Designing a nanobody against a Sphingobacteriaceae BLUF domain-containing protein

This site on a BLUF domain-containing protein from Sphingobacteriaceae poses a mixed chemical problem. Its strands, loops and helices place polar groups beside aromatic and aliphatic side chains, so a binder must cover greasy surface while replacing hydrogen bonds lost to water. All structures and binding effects here are computed estimates, untested by experiment.

Target sequence: MYFLIYTSYAKSTNEQMLSVLLVQAREKNKACGITGMLLYVRGTFIQLIEGEQAQVKSLYKVIQRDERHLAPVVLMEGEIAERFFSNWSMGYKSISAEQLASEESYKCLNSPSEENKHEIIQLFRILLNEHANYLPVENSFR

Starting nanobody: QVQLVESGGGLVQPGRSLRLSCAASGYINSTWPMAWYRQAPGKQRELVASISNEGSTYYADSVKGRFTISRDNGKNTVYLQMNSLKPEDTAVYYCNVNGFGYWGQGTQVTVSS

Predicted complex (target, then binder):
């Protein structure tokens, strides 16, 4: 199993464009065995995608050509034993700077490395799967 | 760790020019994209311009033909040349490196007669 995390600059955002993007991504991801999560923060996208390596790399080439964002850059990628988001064709969260500042693992995104890979992945788990009492997050579509 | 410091803001009359600089302290990967955002009071932060590691540029429609982004990889610095400034350009301007990664503290640009 393979994963890839990238960031990019969002050109513009409105709820209509984002809704269309998410529907399209979820349909494609189901067809290709891809799962993951998309974050929107301060006008930037951060996305984790996971699946078979060939499928993940092929999807990233499509992402690089998507005109809805600019200058995508891979923060990290690699092999993983199992999926992190196996029940999510594409999770989504629009998060405030305050929510990110309340999690110390936010700082790990400033200098992604093999040393902090686990911390970055745990941040995604916290933001996506948090329905517990201490960190409310908006549910995303499965 | 990278710290970003924006400079070159100020108060100017309409039609004048300013050059913003964003200097990175610490290690910068030459493959990282760079961008300028701005935020006016009561408005959302918006992307003004970006430059990829390969030198490809993007400009918001509101600034096309007036603003130019450039980078000096040898100095770990990104610039925003702002010509023909308008009152609508009044905002705090923020430098970004590597997408989500690094943000500066911002520099105020005020365009007023």
């Amino acid at each position: 199993m393979y994963f890839l995390i990238y960031t990019s600059y969002a050109k513009s955002t409105n709820e209509q464009m984002l809704s269309v993007l998410l529907v399209q991504a979820r349909e494609k991801n189901k067809a290709c065995g891809i799962t993951g999560m998309l974050l929107y923060v301060r006008g930037t996208f951060i996305q984790l995608i996971e699946g078979e390596q060939a499928q993940v790399k092929s999807l990233y080439k499509v992402i690089q050509r998507d005109e809805r964002h600019l200058a995508p850059v891979v923060l990290m990628e690699g092999e993983i034993a199992e999926r992190f988001f196996s029940n999510w064709s594409m999770g989504y969260k629009s998060i405030s700077a305050e929510q990110l500042a309340s999690e110390e693992s936010y700082k790990c995104l400033n200098s992604p490395s093999e040393e902090n890979k686990h911390e970055i992945i745990q941040l995604f788990r916290i933001l996506l799967n948090e329905h517990a009492n201490y960190l409310p997050v908006e549910n995303s579509f499965r | 760790q990278v710290q970003l410091v924006e400079s070159g803001g100020g108060l100017v009359q309409p039609g004048r020019s300013l050059r913003l600089s964003c200097a990175a302290s610490g290690y910068i990967n030459s493959t990282w994209p760079m961008a300028w955002y701005r935020q006016a009071p009561g408005k959302q932060r918006e992307l003004v311009a970006s430059i990829s590691n390969e030198g490809s540029t993007y400009y918001a429609d509101s600034v096309k033909g007036r603003f130019t982004i450039s980078r000096d990889n040898g100095k770990n610095t990104v610039y925003l040349q702002m010509n023909s400034l308008k009152p609508e350009d009044t905002a705090v301007y923020y430098c970004n490196v590597n997408g989500f990664g690094y943000w500066g503290q911002g520099t105020q640009v005020t365009v007023s007669s």

Numbering is sequential along each chain, not by an antibody scheme. Every mutation is in the binder, and each mutant is compared with its parent, the best design so far.

The first mutant combines p.Ser52Thr, p.Gly99Pro and p.Phe100Trp. Ser52 in CDR2 grazes target Ala71. In CDR3, Gly99 and Phe100 make backbone hydrogen bonds to target Tyr9 and Thr7 respectively, and the phenyl ring lies against target Val41, Ile46, Leu100, Tyr106 and Leu109. Here's the takeaway: predicted binding deteriorates sharply. No reliable complex emerges. Proline's missing amide hydrogen or tryptophan's bulk could be responsible.

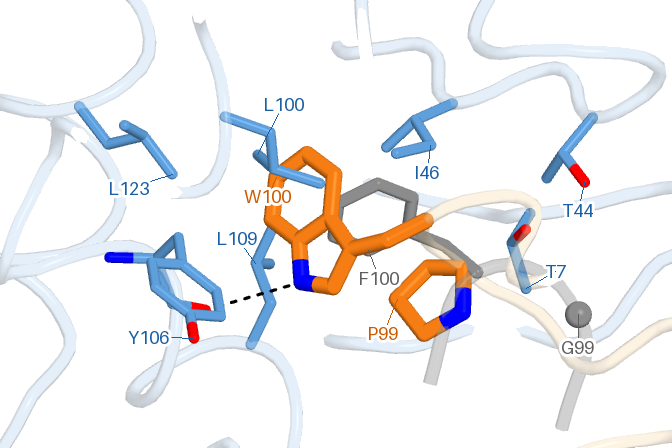
Binder p.Phe100Trp and p.Gly99Pro near target Thr7, Ile46 and Tyr106, with old side chains gray, new ones orange and target residues blue. Only one of the repeated predictions is pictured each time, with dashes for its possible hydrogen bonds; the text goes by what most predictions agree on, which may be fewer bonds.

Next come p.Ser50Arg, p.Tyr58Gly and p.Gly99Thr. In CDR2, Ser50 rests against target Tyr9, the partner of binder Gly99, while Tyr58 covers target Lys11 and Leu70. In the modeled complex, this is a strongly affinity-reducing change. The binder finds no convincing placement, perhaps because arginine crowds target Tyr9 or glycine gives up the ring's packing.

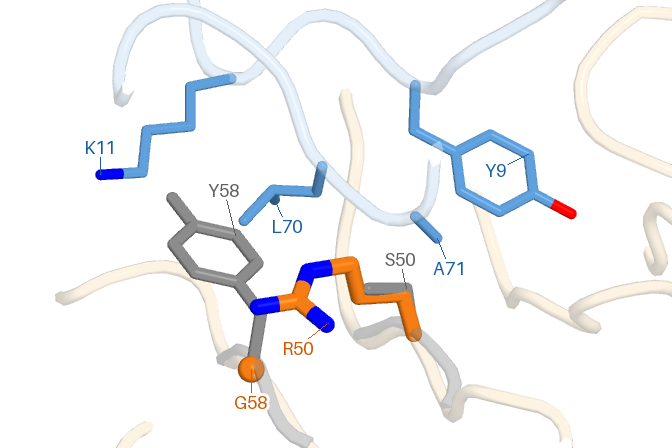
Binder p.Ser50Arg and p.Tyr58Gly, overlaid on the parent's pose, near target Tyr9, Lys11 and Leu70.

The mutations p.Asn96Met, p.Asn98Arg and p.Gly99Asn all lie in CDR3. Asn96 and Gly99 hydrogen-bond to target Tyr9, and Asn98 skims target Thr7, Tyr9, Val73 and Leu75. With the binder so modified, its predicted affinity falls steeply. The pose is uncertain, and three larger side chains may overfill the space around target Tyr9.

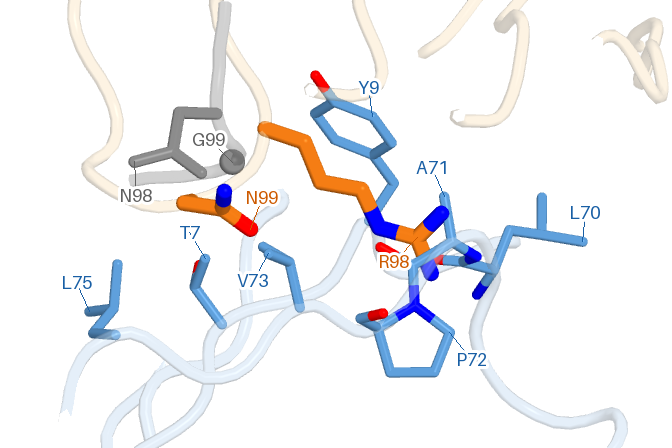
Binder p.Asn98Arg and p.Gly99Asn, overlaid on the parent's pose, near target Thr7, Tyr9 and Val73.

Another mutant pairs p.Thr31Tyr with p.Tyr102Met. Thr31 in CDR1 brushes target Val73, and Tyr102 in CDR3 hydrogen-bonds to target Ser111 and the backbone of target Asn110. The takeaway is that computed binding deteriorates. Tyr31 finds no lasting partner, and Met102 keeps only the packing against target Asn110. Losing the hydroxyl may outweigh gains elsewhere, such as binder Trp32 meeting target Leu75, though neither mutation is tested alone.

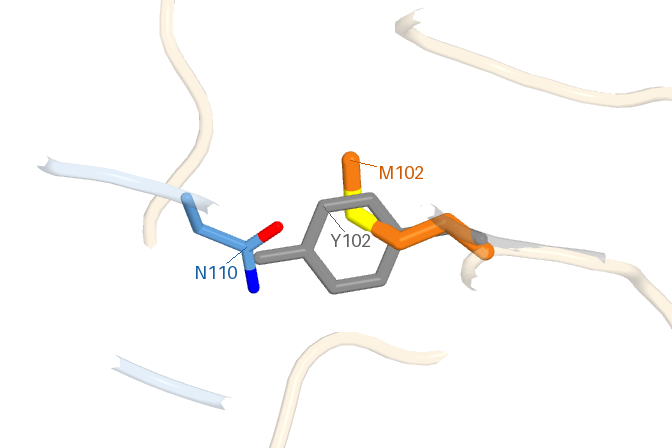
Binder p.Tyr102Met beside target Asn110, with the parent overlaid on the mutant's pose.

In p.Gly101Phe, a ring is added to a CDR3 residue that only just reaches target Leu109 and Asn110. For the modeled complex, this is an affinity-enhancing change, and the mutant becomes the parent. Phe101 lies against target Leu75 and Pro112. Burying this nonpolar surface probably repays the contacts that binder Phe100 loses with target Leu100 and binder Tyr102 with target Asn110.

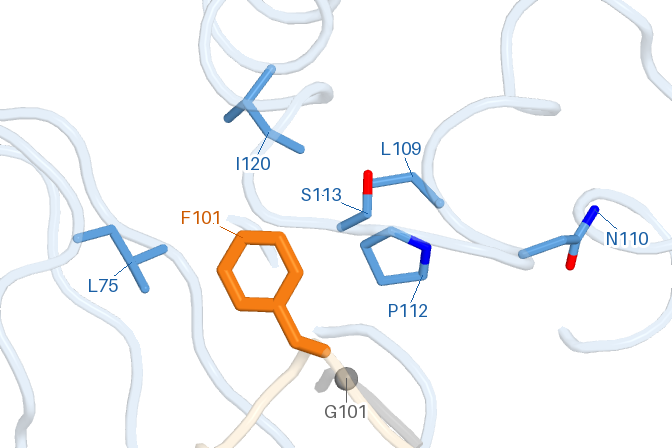
Binder p.Gly101Phe among target Leu75, Leu109, Asn110 and Pro112.

The pair p.Asn98His and p.Gly99Ala alters the same loop, where Asn98 grazes target Thr7, Tyr9 and Val73, and Gly99 offers just its backbone bond. Through these mutations, predicted affinity rises, and both are carried forward. His98 makes only light contact, whereas Ala99 keeps the bond and nestles against target Thr7, Ser8, Tyr9 and Thr44. Binder Met34 and Tyr37 also gain hydrogen bonds, to target Tyr9 and Ala10 respectively. A methyl filling a small gap is a plausible reason, but histidine may contribute.

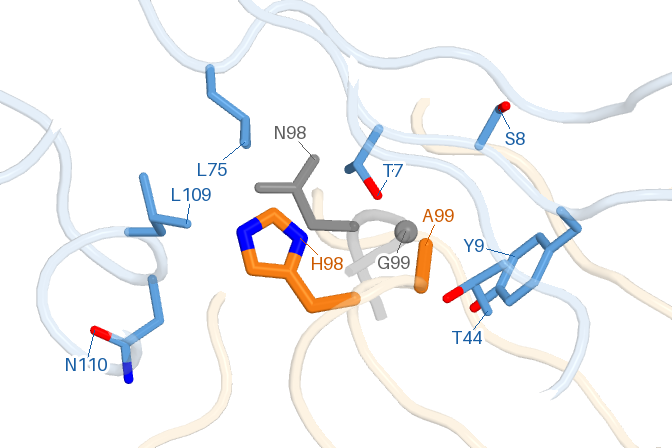
Binder p.Gly99Ala and p.Asn98His near target Thr7, Ser8, Tyr9 and Thr44.

With p.Tyr58Lys and p.Val97Thr, the residues replaced are the ring covering target Lys11 and Leu70 and a CDR3 valine skimming target Tyr9. Here the takeaway is that expected binding deteriorates greatly. No dependable pose remains, possibly because aromatic packing gives way to a positive charge beside target Lys11.

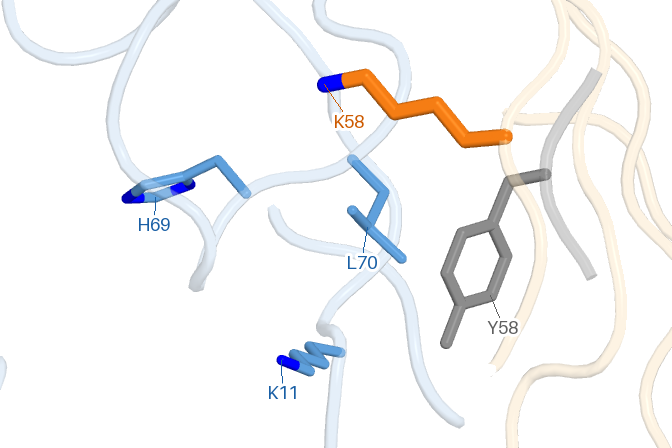
Binder p.Tyr58Lys near target Lys11, His69 and Leu70.

The next mutant carries p.Met34Lys and p.Glu54Asp. Met34 in CDR1 makes a backbone bond to target Tyr9, while Glu54 in CDR2 has no stable contact. In the computed complex, the pair is roughly affinity-neutral, and the parent stays. Lys34 retains the bond and Asp54 remains free, suggesting that neither side chain contributes much.

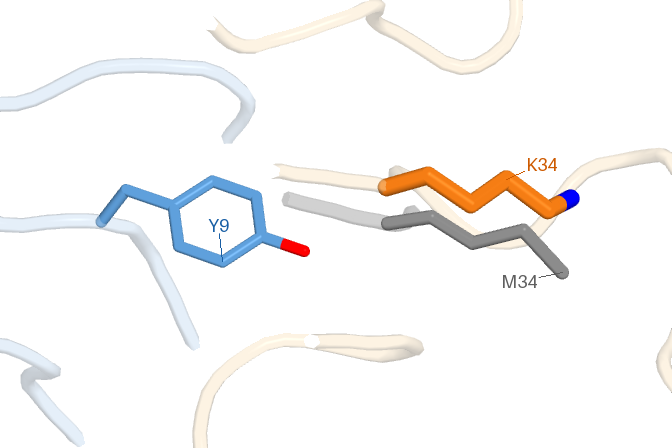
Binder p.Met34Lys near target Tyr9.

On its own, p.Glu54Asp shortens that unengaged acidic side chain. The binder's predicted affinity holds about steady, and the parent is kept. Asp54 likewise finds no partner, which probably explains the indifference despite some contact shifts elsewhere.

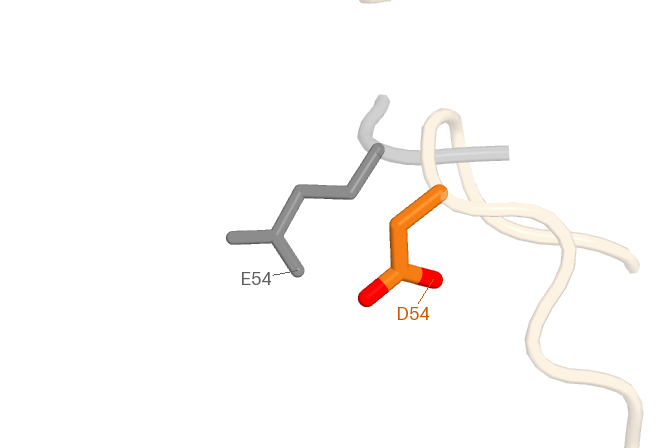
Binder p.Glu54Asp, with no target residue close enough to draw.

The mutation p.Met34Ala trims the CDR1 residue whose backbone bonds to target Tyr9. The takeaway: modeled binding is little changed, and the parent stays. Ala34 only brushes that tyrosine, so both the methionine and this bond appear dispensable.

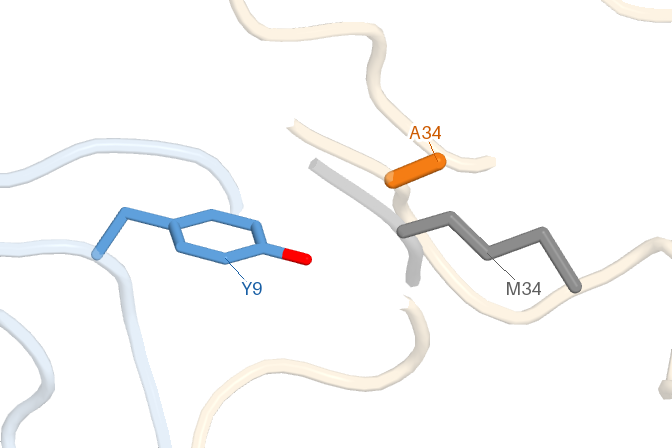
Binder p.Met34Ala near target Tyr9.

In p.Asn96Arg, a long cation replaces a compact amide that both touches and hydrogen-bonds to target Tyr9. This is predicted to be a severely affinity-reducing change. The model cannot place the binder reliably. Since the mutation stands alone, it suggests that this position needs asparagine's size or bonding geometry.

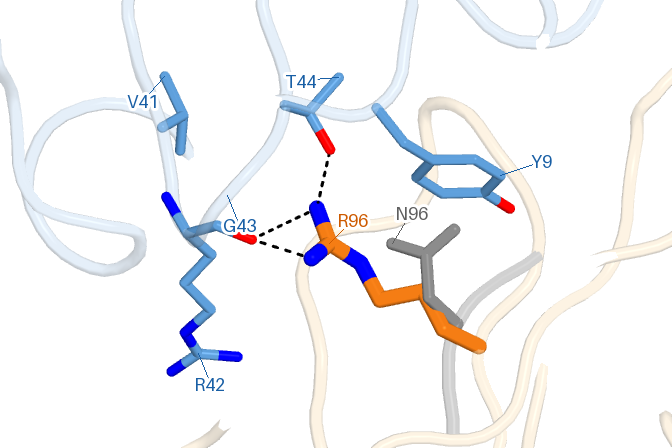
Binder p.Asn96Arg near target Tyr9, Arg42 and Thr44.

The set p.Pro33Ser, p.Ser52Tyr and p.Tyr58Gln spans CDR1 and CDR2. Pro33 sits against target Tyr9 and Val73, with a backbone bond to the former. Ser52 now meets target Ala71, and Tyr58 covers target Lys11 and Leu70. So modified, the binder's computed affinity falls sharply. No trustworthy pose results; losing either ring, or crowding at binder position 52, could explain it.

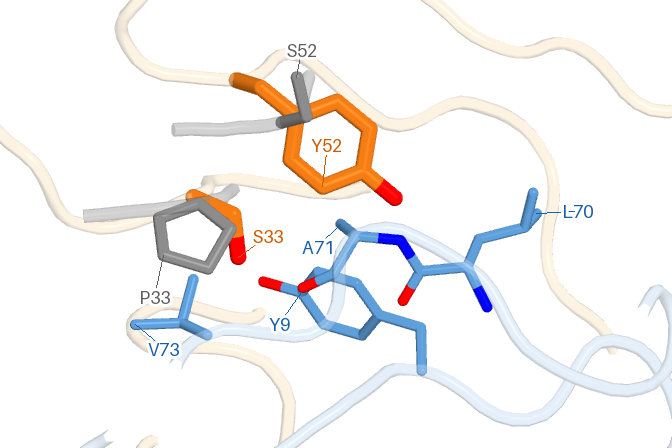
Binder p.Pro33Ser and p.Ser52Tyr, overlaid on the parent's pose, near target Tyr9, Ala71 and Val73.

Another mutant joins p.Ala35Leu, p.Asn96Pro and p.Phe101Tyr. Ala35 in CDR1 and Asn96 contact target Tyr9, and in this parent Phe101 lies against target Leu75, Leu109 and Asn110. The takeaway is a large deterioration in predicted binding. The complex is unresolved. Leucine and proline may disrupt the fit around target Tyr9, and the new hydroxyl may suit the target's leucines poorly.

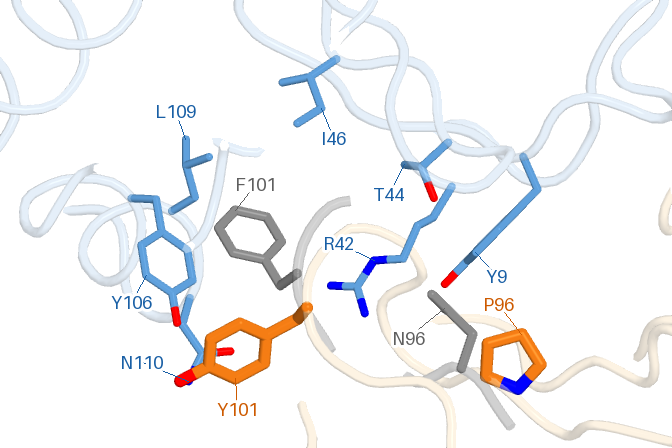
Binder p.Phe101Tyr and p.Asn96Pro near target Tyr9, Tyr106, Leu109 and Asn110.

Together, p.Pro33Phe and p.Phe101Leu enlarge the residue against target Tyr9 and Val73 and shrink the one against target Leu75, Leu109 and Asn110. For the modeled complex, the change is strongly affinity-reducing. With no credible pose, crowding at the first site cannot be separated from lost coverage at the second.

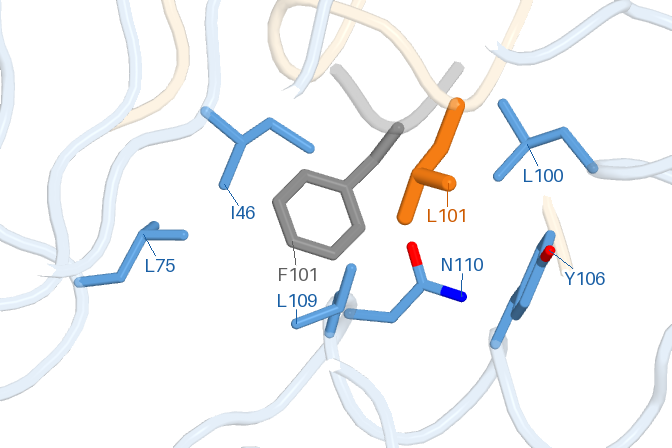
Binder p.Phe101Leu near target Leu75, Tyr106, Leu109 and Asn110.

Now p.Met34Lys and p.Glu54Asp return with p.Phe100Ile. Met34 bonds to target Tyr9, Glu54 is free, and Phe100 touches target Val41, Ile46, Leu100 and Leu109, with a backbone bond to target Thr7. Through these mutations, predicted affinity rises, and all three enter the parent. Ile100 packs only against target Ile46, Lys34 grazes target Tyr9, and Asp54 stays free. Because the other two mutations are neutral as a pair, isoleucine likely supplies the gain in this background. Its sparser contacts do not explain why.

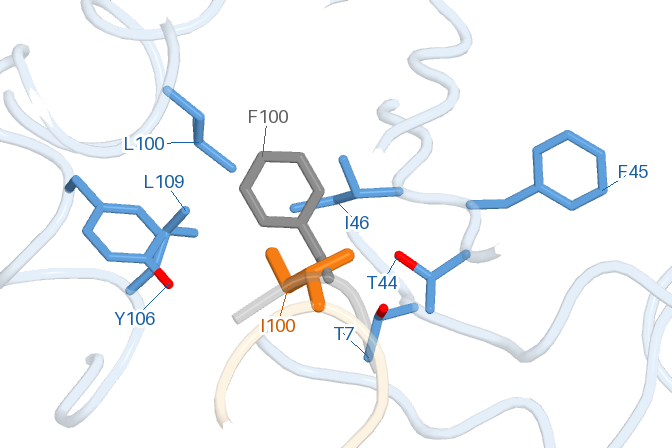
Binder p.Phe100Ile near target Thr7, Ile46, Leu100 and Leu109.

The pair p.Ala99Thr and p.Phe101Val changes the alanine tucked against target Thr7, Ser8, Tyr9 and Thr44 and the ring now spanning target Leu75, Tyr106, Leu109 and Asn110. Here's the takeaway: predicted binding deteriorates. Thr99 gains a hydrogen bond to target Thr7 but leaves target Thr44, and Val101 scarcely reaches target Asn110. Lost hydrophobic coverage may outweigh the new bond, although either mutation could be costly.

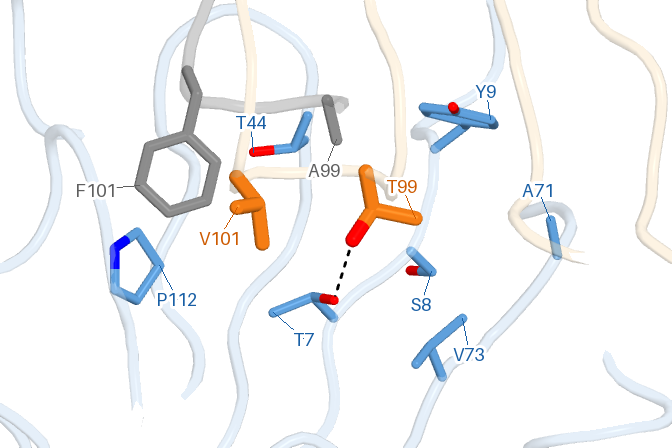
Binder p.Ala99Thr and p.Phe101Val near target Thr7, Ser8, Tyr9 and Thr44.

The best design overall carries p.Met34Lys, p.Glu54Asp, p.Asn98His, p.Gly99Ala, p.Phe100Ile and p.Gly101Phe. It is predicted to bind far better than the starting nanobody, with moderate confidence in its modeled interface.

Final sequence: QVQLVESGGGLVQPGRSLRLSCAASGYINSTWPKAWYRQAPGKQRELVASISNDGSTYYADSVKGRFTISRDNGKNTVYLQMNSLKPEDTAVYYCNVHAIFYWGQGTQVTVSS

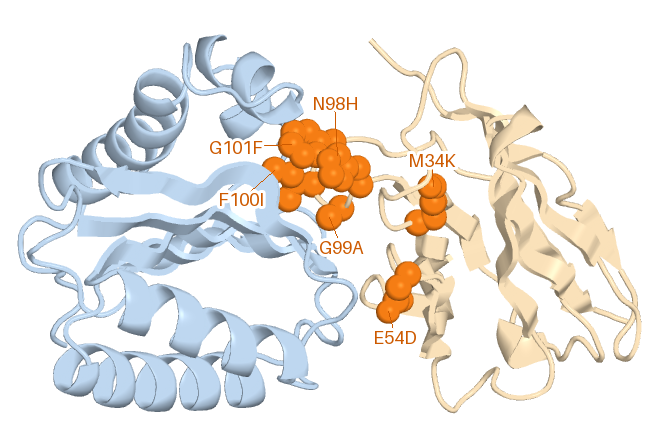
The final complex, with the target pale blue, the binder pale orange and side chains that differ from the start as orange spheres.

The predictions favor a binder that closely surrounds target Tyr9 with Pro33, Ala35, Ser50, Asn96 and Ala99, helped by framework Tyr37 and Leu47. Binder position 96 appears to want a compact amide, and position 99 a small side chain with its backbone free to hydrogen-bond. They also favor phenylalanine at binder position 101 over target Leu75 and Leu109, and isoleucine at position 100 against target Ile46. Binder Tyr58 seems worth keeping over target Lys11 and Leu70, though that evidence comes only from combined mutations, while binder positions 34 and 54 tolerate the substitutions tried. The predictions argue against bulky residues, positive charges or new prolines facing target Tyr9, and against stripping the rings from binder positions 58 and 101.